The target is the AbiV family abortive infection protein from Dyadobacter.

Target sequence: MSENYDVKFYEEGFIACLENSVSLLKIAKISAENKEFGIAMSLAILSAEEGIKGFICMARKMNPDYPVEDFEALFESHKVKHRHIKEIISNLEFSVSILTNIFRVISSGFEKLSVPDSDGSNAPNPPSLIKLNEPNEFVKKLIKWSDTADQEKQRGFYVHKNNNRWYSPQQIKKQKYLEAHDYACYLIDVMKAFKKGNLEGFFHLVYQIKPDY

Starting binder: MEKLIERLAKLIARYFMEGLGLSVVKRSKGSPEDEERQRRIEKRLKELAKEIREVVREMVEELERERRRR

Modelled complex:
């Protein structure tokens, strides 16, 4: 049975998820400041999951026909959320290429119009919307991270055993938290860019997100 | 100029969302409904690309007019 919600409902869902995502990441940072890196990592992963829910709400707000196989399951199933993470991340690289292209065409047009010895030819060619991307190692790592995020979330909360050995969240190192933090922060930045709806926000998506430490 | 910048930002946001939707549809089971949805998204992406190019052209023309007046 397909969902039939109005734009206002999706907007409310987007805002609620964004606010919760930000709140979770803030608490993750506090936990990390107290050297609880397992908990901090797991809270950052939960922040990212809320970010995906918010992003899908925003996509449906902008296009009610946006293809979500099971919108209701998005809010109940961790597998569905993590599947959408990969799709969003993969499309960020494409969007970076488009933004870079647009700004290069604008800059080129300024220079061409400003140079008096130009041959006075026609306006610059419109941008190629499929252009060489700036390789973004952060985005590639984010895609790889998303493959294991659900399992890593559990590892930050619970002791487990495997092959006659105990594993504890207390053994999780700061670097694991930093990776999860950077990924959650990037997803939050995507949502904020779309909430602002201005070029400044989209410029931020072009550059690598710096770790918040 | 400010109105053109605002419109460009909105077009970029829509282009990103349609591209994401295209990626989702391409990874689905490929039913006839999915293939038709893909065609609709591709058509909208082509139309958005045209609008983006037009807005960029208008921005360039507006800057040229401002240069001539100063």
């Amino acid at each position: 049975m397909s969902e039939n919600y109005d734009v206002k409902f999706y907007e409310e869902g987007f805002i609620a998820c964004l606010e919760n995502s930000v709140s979770l990441l803030k608490i993750a940072k506090i936990s990390a400041e107290n050297k609880e890196f397992g908990i901090a990592m797991s809270l950052a992963i939960l922040s990212a999951e809320e970010g995906i829910k918010g992003f899908i709400c925003m996509a449906r707000k902008m296009n009610p026909d946006y293809p979500v196989e099971d919108f209701e399951a998005l809010f109940e199933s961790h597998k569905v959320k993590h599947r959408h993470i990969k799709e969003i991340i993969s499309n960020l690289e494409f969007s970076v290429s488009i933004l870079t292209n647009i700004f290069r065409v604008i800059s080129s047009g300024f220079e061409k119009l400003s140079v008096p010895d130009s041959d006075g030819s026609n306006a610059p060619n419109p941008p190629s919307l499929i252009k060489l991307n700036e390789p973004n190692e952060f985005v590639k790592k984010l895609i790889k991270w998303s493959d294991t995020a659900d399992q890593e979330k559990q590892r930050g909360f619970y002791v487990h055993k495997n092959n006659n050995r105990w594993y504890s969240p207390q053994q999780i190192k700061k670097q694991k938290y930093l990776e999860a933090h950077d990924y959650a922060c990037y997803l939050i930045d995507v949502m904020k860019a779309f909430k602002k709806g201005n070029l400044e926000g989209f410029f931020h998506l072009v550059y690598q997100i710096k770790p918040d430490y | 100029m400010e109105k053109l910048i605002e419109r460009l930002a909105k077009l970029i946001a829509r282009y990103f969302m349609e591209g994401l939707g295209l990626s989702v549809v391409k990874r689905s089971k490929g039913s006839p409904e999915d293939e038709e949805r893909q065609r609709r998204i591709e058509k909208r992406l082509k139309e958005l690309a045209k609008e983006i190019r037009e807005v960029v052209r208008e921005m360039v023309e507006e800057l040229e007019r401002e240069r001539r007046r100063r």

All structures and binding outcomes here were computed, and none was measured.

## Mutant 1: L8S/E18R/V24D

With L8S/E18R/V24D, binding was expected to decrease relative to the parent, the best design so far, which was kept. The binder's Leu8 had packed against target Ile102 and Leu199, and its Val24 against Pro67 and Glu87, while Glu18 only grazed Asn63. The mutant had no reliable pose, but serine probably gave up nonpolar packing, and aspartate would have put a negative charge near Glu87.

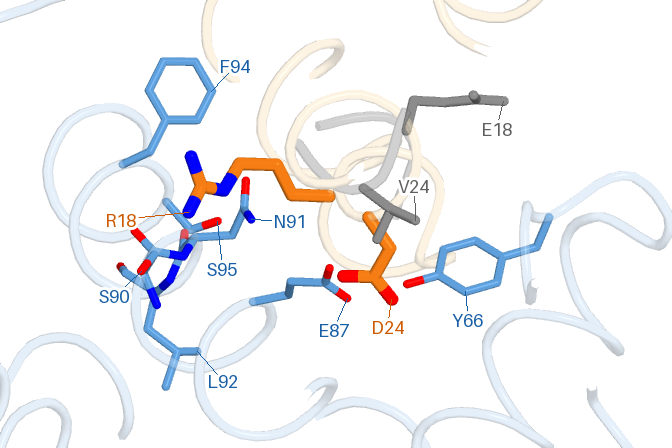
E18R and V24D laid onto the parent's pose near target Tyr66, Glu87 and Asn91, with old side chains gray, new ones orange and target residues blue. Each close-up shows one of several predicted models, with close polar atoms joined by dashes; the text follows the consensus of the predictions, so the two can differ.

## Mutant 2: E18N/R53F

For E18N/R53F, predicted affinity rose sharply, and this became the parent. In a shifted pose, binder Asn18 hydrogen-bonded to the backbone of target Met62 and packed on Asn63. On the binder's second helix, Arg53 had reached only target Pro126, whereas phenylalanine also covered Val105 and Pro127. Aromatic rings stack well on prolines, although either mutation could have supplied the gain.

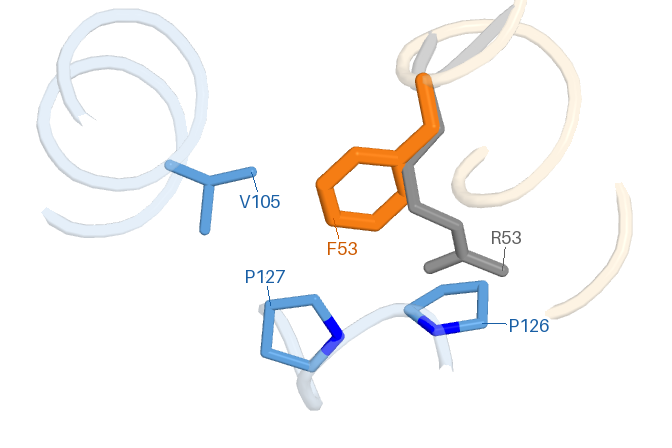
R53F by target Val105, Pro126 and Pro127, with the old binder laid onto the new pose.

## Mutant 3: L22S/R44K

L22S/R44K had far lower predicted affinity than the parent and was dropped. Binder Leu22 had merely brushed target Ile130, but Arg44 had hydrogen-bonded to Asn63, packed on Pro64 and formed a salt bridge with Asp65. Lysine keeps the charge without arginine's broad hydrogen-bonding group, making it the likelier culprit, though no dependable pose emerged to confirm this.

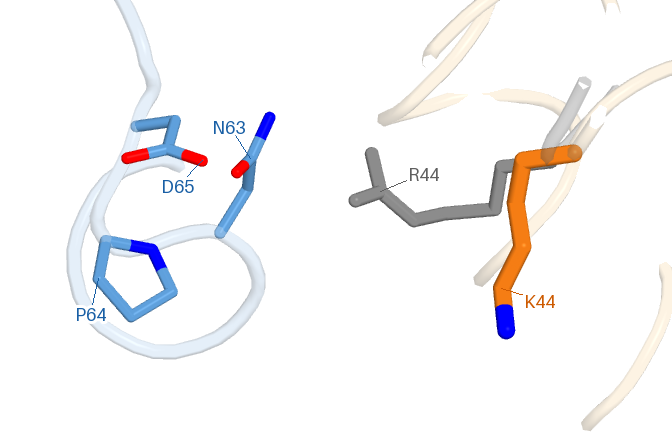
R44K beside target Asn63, Pro64 and Asp65.

## Mutant 4: I41K/F53L

Under I41K/F53L, binding was expected to decrease steeply, so the parent stood. Binder Ile41 had rested on target Asp65, and Phe53 on Val105 and the proline pair. The mutant's placement was uncertain. Leucine may have been a poor substitute for the flat ring, but the lysine could also have been responsible.

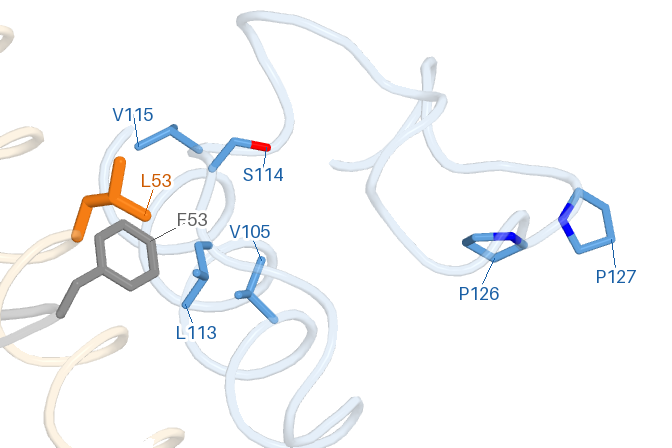
F53L near target Val105, Pro126 and Pro127.

## Mutant 5: V24I/A49N

Predicted affinity rose for V24I/A49N, which was carried forward. Binder Ile24 kept the valine's partners, target Tyr66, Pro67, Glu87 and Asn91. Ala49 had hardly reached target Leu129, whereas asparagine packed on Val105 and hydrogen-bonded to the Pro124 backbone. The pose also shifted, and binder Met17 gained a backbone hydrogen bond to target Asn63, so the benefit may have been distributed.

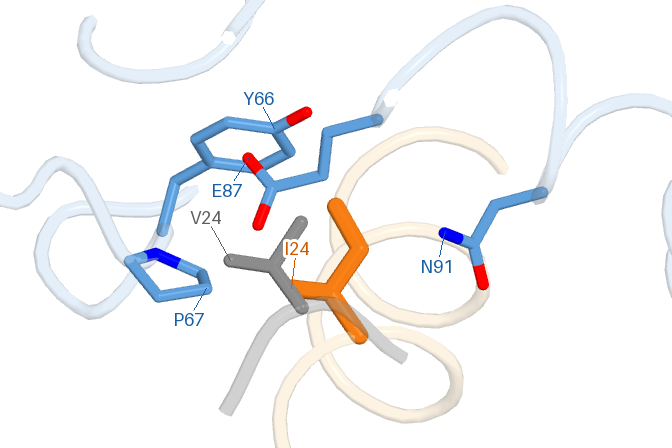
V24I among target Tyr66, Pro67, Glu87 and Asn91.

## Mutant 6: L20S/V25L

L20S/V25L had modelled affinity similar to the parent's and was not adopted. As the pose moved, binder position 20 exchanged leucine's packing on target Phe55, Tyr66 and Asn91 for serine's hydrogen bonds to Tyr66 and Ser95, perhaps an even trade. Binder Leu25 sat on target Pro67, as valine had.

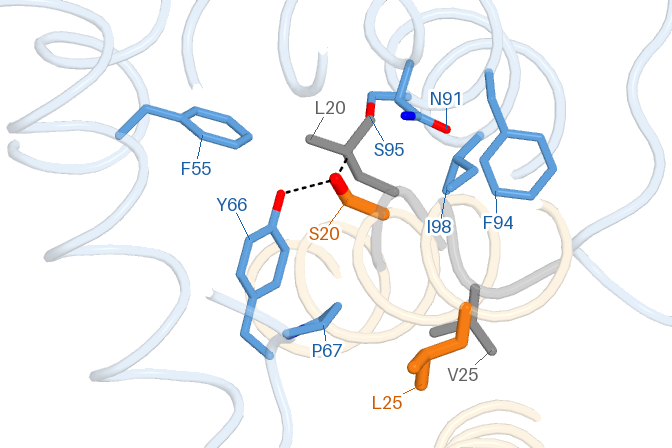
L20S and V25L near target Phe55, Tyr66, Pro67 and Ser95.

## Mutant 7: F16V/S23R

With F16V/S23R, binding was expected to increase, and the mutant replaced the parent. Binder Val16 retained target Ser95, Leu99 and Phe194 but let go of Ile98 and Leu205. Binder Arg23 gave up serine's hydrogen bond to target Asn91 and lay against Phe94 and Leu132. Its long chain may have added useful packing, or the smaller valine may have eased the helix's fit.

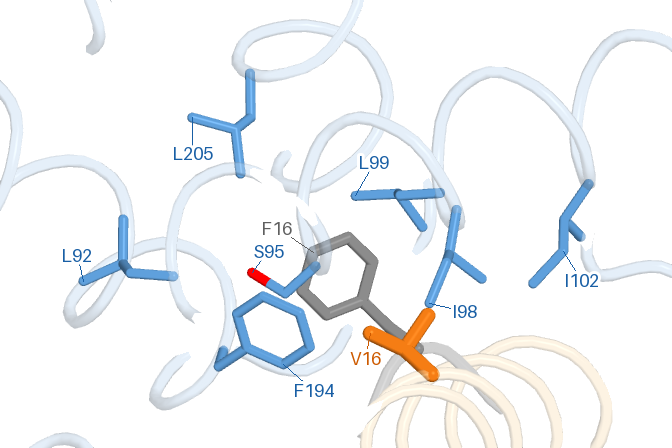
F16V facing target Ser95, Ile98, Leu99, Phe194 and Leu205.

## Mutant 8: L20F/R23M

For L20F/R23M, predicted affinity fell, and the parent was retained. Binder Phe20 added target Ile88 and Phe94 to the leucine's partners, while Met23 lost Leu132. Farther away, the binder's Ile12 and Ile52 left target Ile106, and its Tyr15 left Ile102. The bulky ring may have won local contacts at the expense of the overall fit.

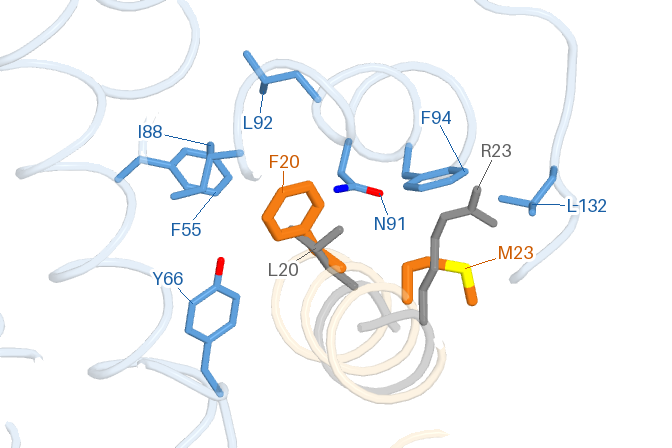
L20F and R23M near target Phe55, Ile88, Phe94 and Leu132.

## Mutant 9: L8T/R57Q

L8T/R57Q also came out lower in predicted affinity and was discarded. Binder Thr8 still touched target Leu199, and Gln57 lost only arginine's marginal contact with Leu113. Packing on target Ile102 and Ile106 loosened as well, so the shorter, more polar threonine may have supported this nonpolar patch less well.

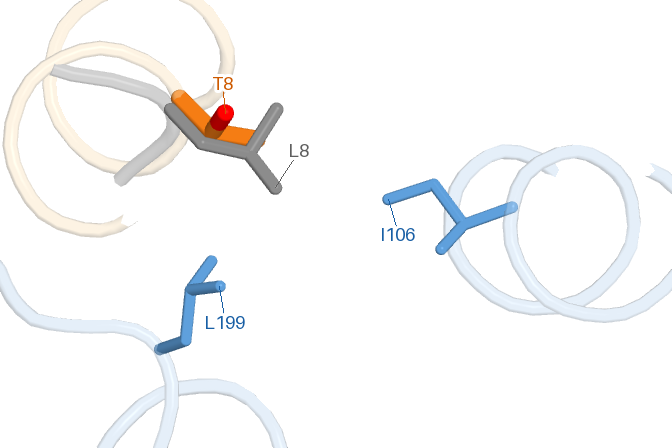
L8T with target Ile106 and Leu199.

## Mutant 10: R14K/L20S/V25L

With R14K/L20S/V25L, binding was expected to increase, giving a new parent. Binder Lys14 skimmed target Met62 much as arginine had, and Leu25 stayed on Pro67. Binder Ser20 now lay against target Glu87 and Ile88, while Ile41 picked up Asn63. Since L20S/V25L had been neutral earlier, the difference presumably came from R14K or from the Val16/Arg23 background. The contacts did not settle which.

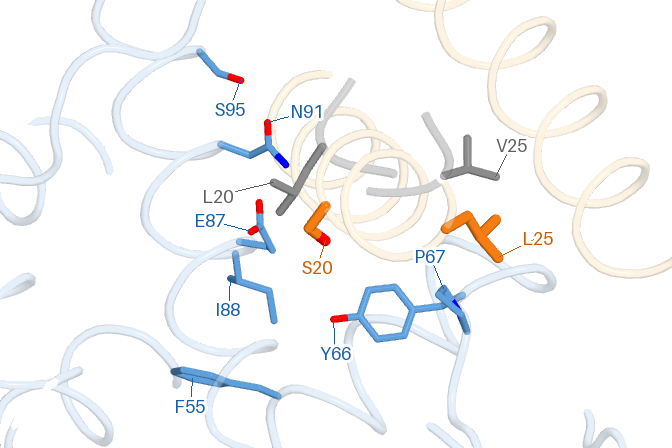
L20S and V25L near target Tyr66, Pro67, Glu87 and Ile88.

## Mutant 11: I5M/K26Q

Predicted affinity stayed level for I5M/K26Q, leaving the parent in place. Binder Met5 packed on target Leu199 just as isoleucine had, and neither residue at binder position 26 held a lasting contact. Both sites seemed tolerant of these swaps.

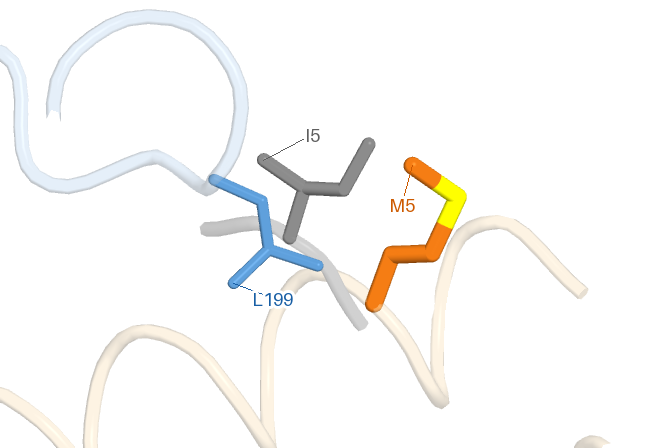
I5M against target Leu199.

## Mutant 12: S20N/R67I

S20N/R67I had lower modelled affinity than the parent and was set aside. Binder Asn20 left target Glu87 and Ile88 to pack on Asn91 and hydrogen-bond to Ser95. Binder position 67 had no persistent contact before or after, which suggested that asparagine fitted less well than serine despite its hydrogen bond.

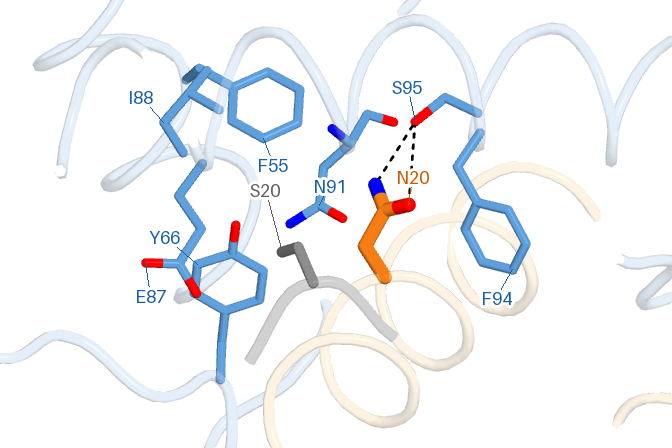
S20N near target Glu87, Ile88, Asn91 and Ser95.

## Mutant 13: S20M/R37Y

With S20M/R37Y, binding was expected to decrease greatly, and the parent remained. Binder Met20 also left target Glu87 and Ile88, reaching Phe55, Asn91 and Ser95. Binder Tyr37 touched target Met1 and Asp65 but lacked arginine's positive charge, and Ile41 lost Asn63. Bulk at 20 and lost attraction to Asp65 were both plausible causes.

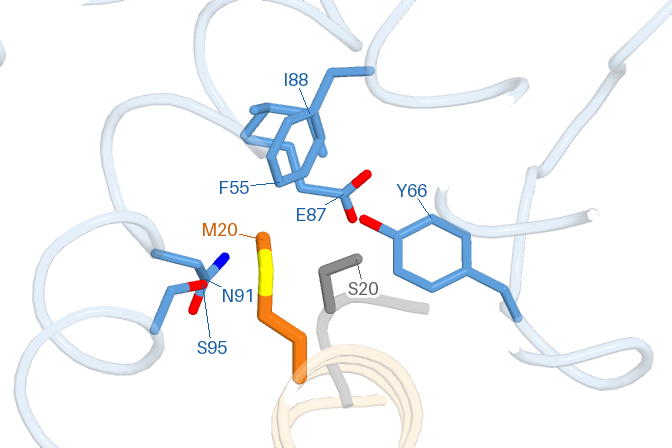
S20M near target Phe55, Glu87, Ile88, Asn91 and Ser95.

## Mutant 14: L8H/I41A

For L8H/I41A, predicted affinity fell a long way, and neither mutation was kept. Binder Leu8 had packed on target Leu99 and Leu199, whereas histidine only grazed Leu99 and Ile102. Binder Ala41 lost isoleucine's hold on target Asn63 and Asp65. The pose shifted, taking binder Ile12 and Ala13 off target Phe202, so two separate anchors had probably been weakened together.

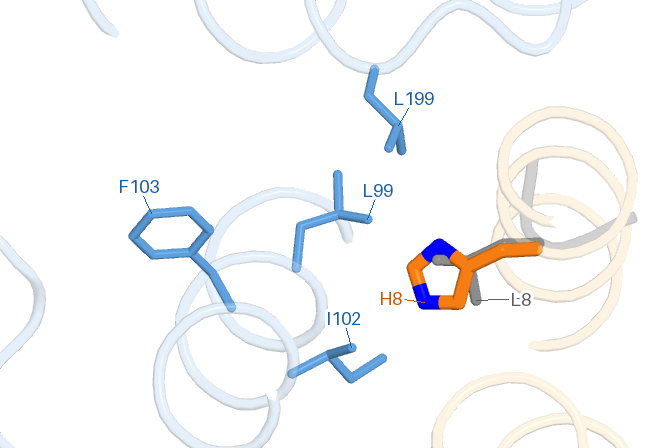
L8H near target Leu99, Ile102 and Leu199.

## Mutant 15: L8M/L25M/R37K

L8M/L25M/R37K had lower predicted affinity and did not displace the parent. Binder Met8 kept target Leu99 and Leu199, Met25 kept Pro67, and Lys37 kept Asp65. Binder Tyr15 slipped off target Leu129, but otherwise the contacts offered little explanation.

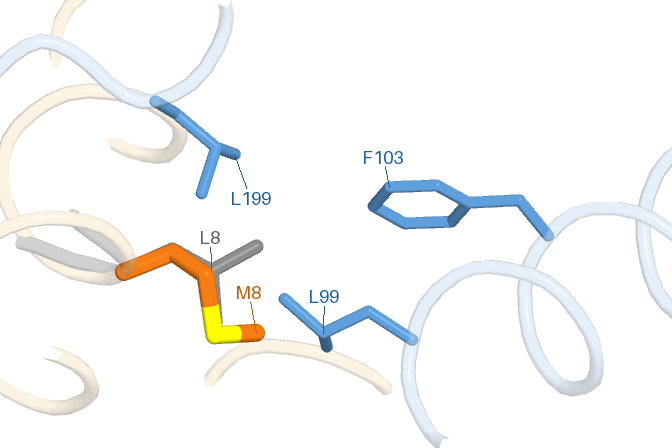
L8M beside target Leu99, Phe103 and Leu199.

## What the target wants

Mutant 10 was the best overall, with a confidently modelled interface and far stronger predicted binding than the start. It carried R14K/F16V/E18N/L20S/S23R/V24I/V25L/A49N/R53F.

Final binder: MEKLIERLAKLIAKYVMNGSGLRILKRSKGSPEDEERQRRIEKRLKELNKEIFEVVREMVEELERERRRR

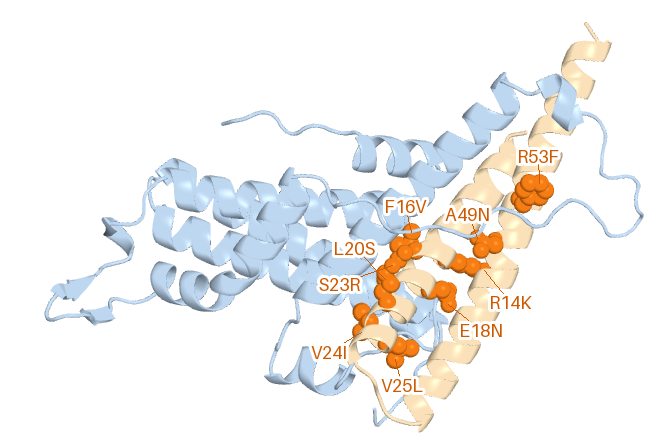
The final complex, with the target pale blue, the binder pale orange and side chains that differ from the start as orange spheres.

The predictions favored a nonpolar face on the binder's first helix, where Ile5, Leu8, Ala9, Ile12, Ala13, Val16 and Met17 covered a target surface including Met62, Ile88, Leu99, Phe194, Leu199 and Phe202. Further along, they favored asparagine at 18 for the target's Met62 backbone, a small serine at 20, arginine at 23 against Glu87 and Leu132, and branched nonpolar residues at 24 and 25 on Pro67.

On the second helix, they favored Arg37, Arg40, Ile41 and Arg44 around the target's Asn63 to Asp65 loop, and an aromatic ring at 53 on Pro126 and Pro127.

They argued against replacing binder Leu8, Arg37, Ile41, Arg44 or Phe53, enlarging Ser20, or putting an acid at 24. Because every mutant combined mutations, these single-position preferences remain inferences.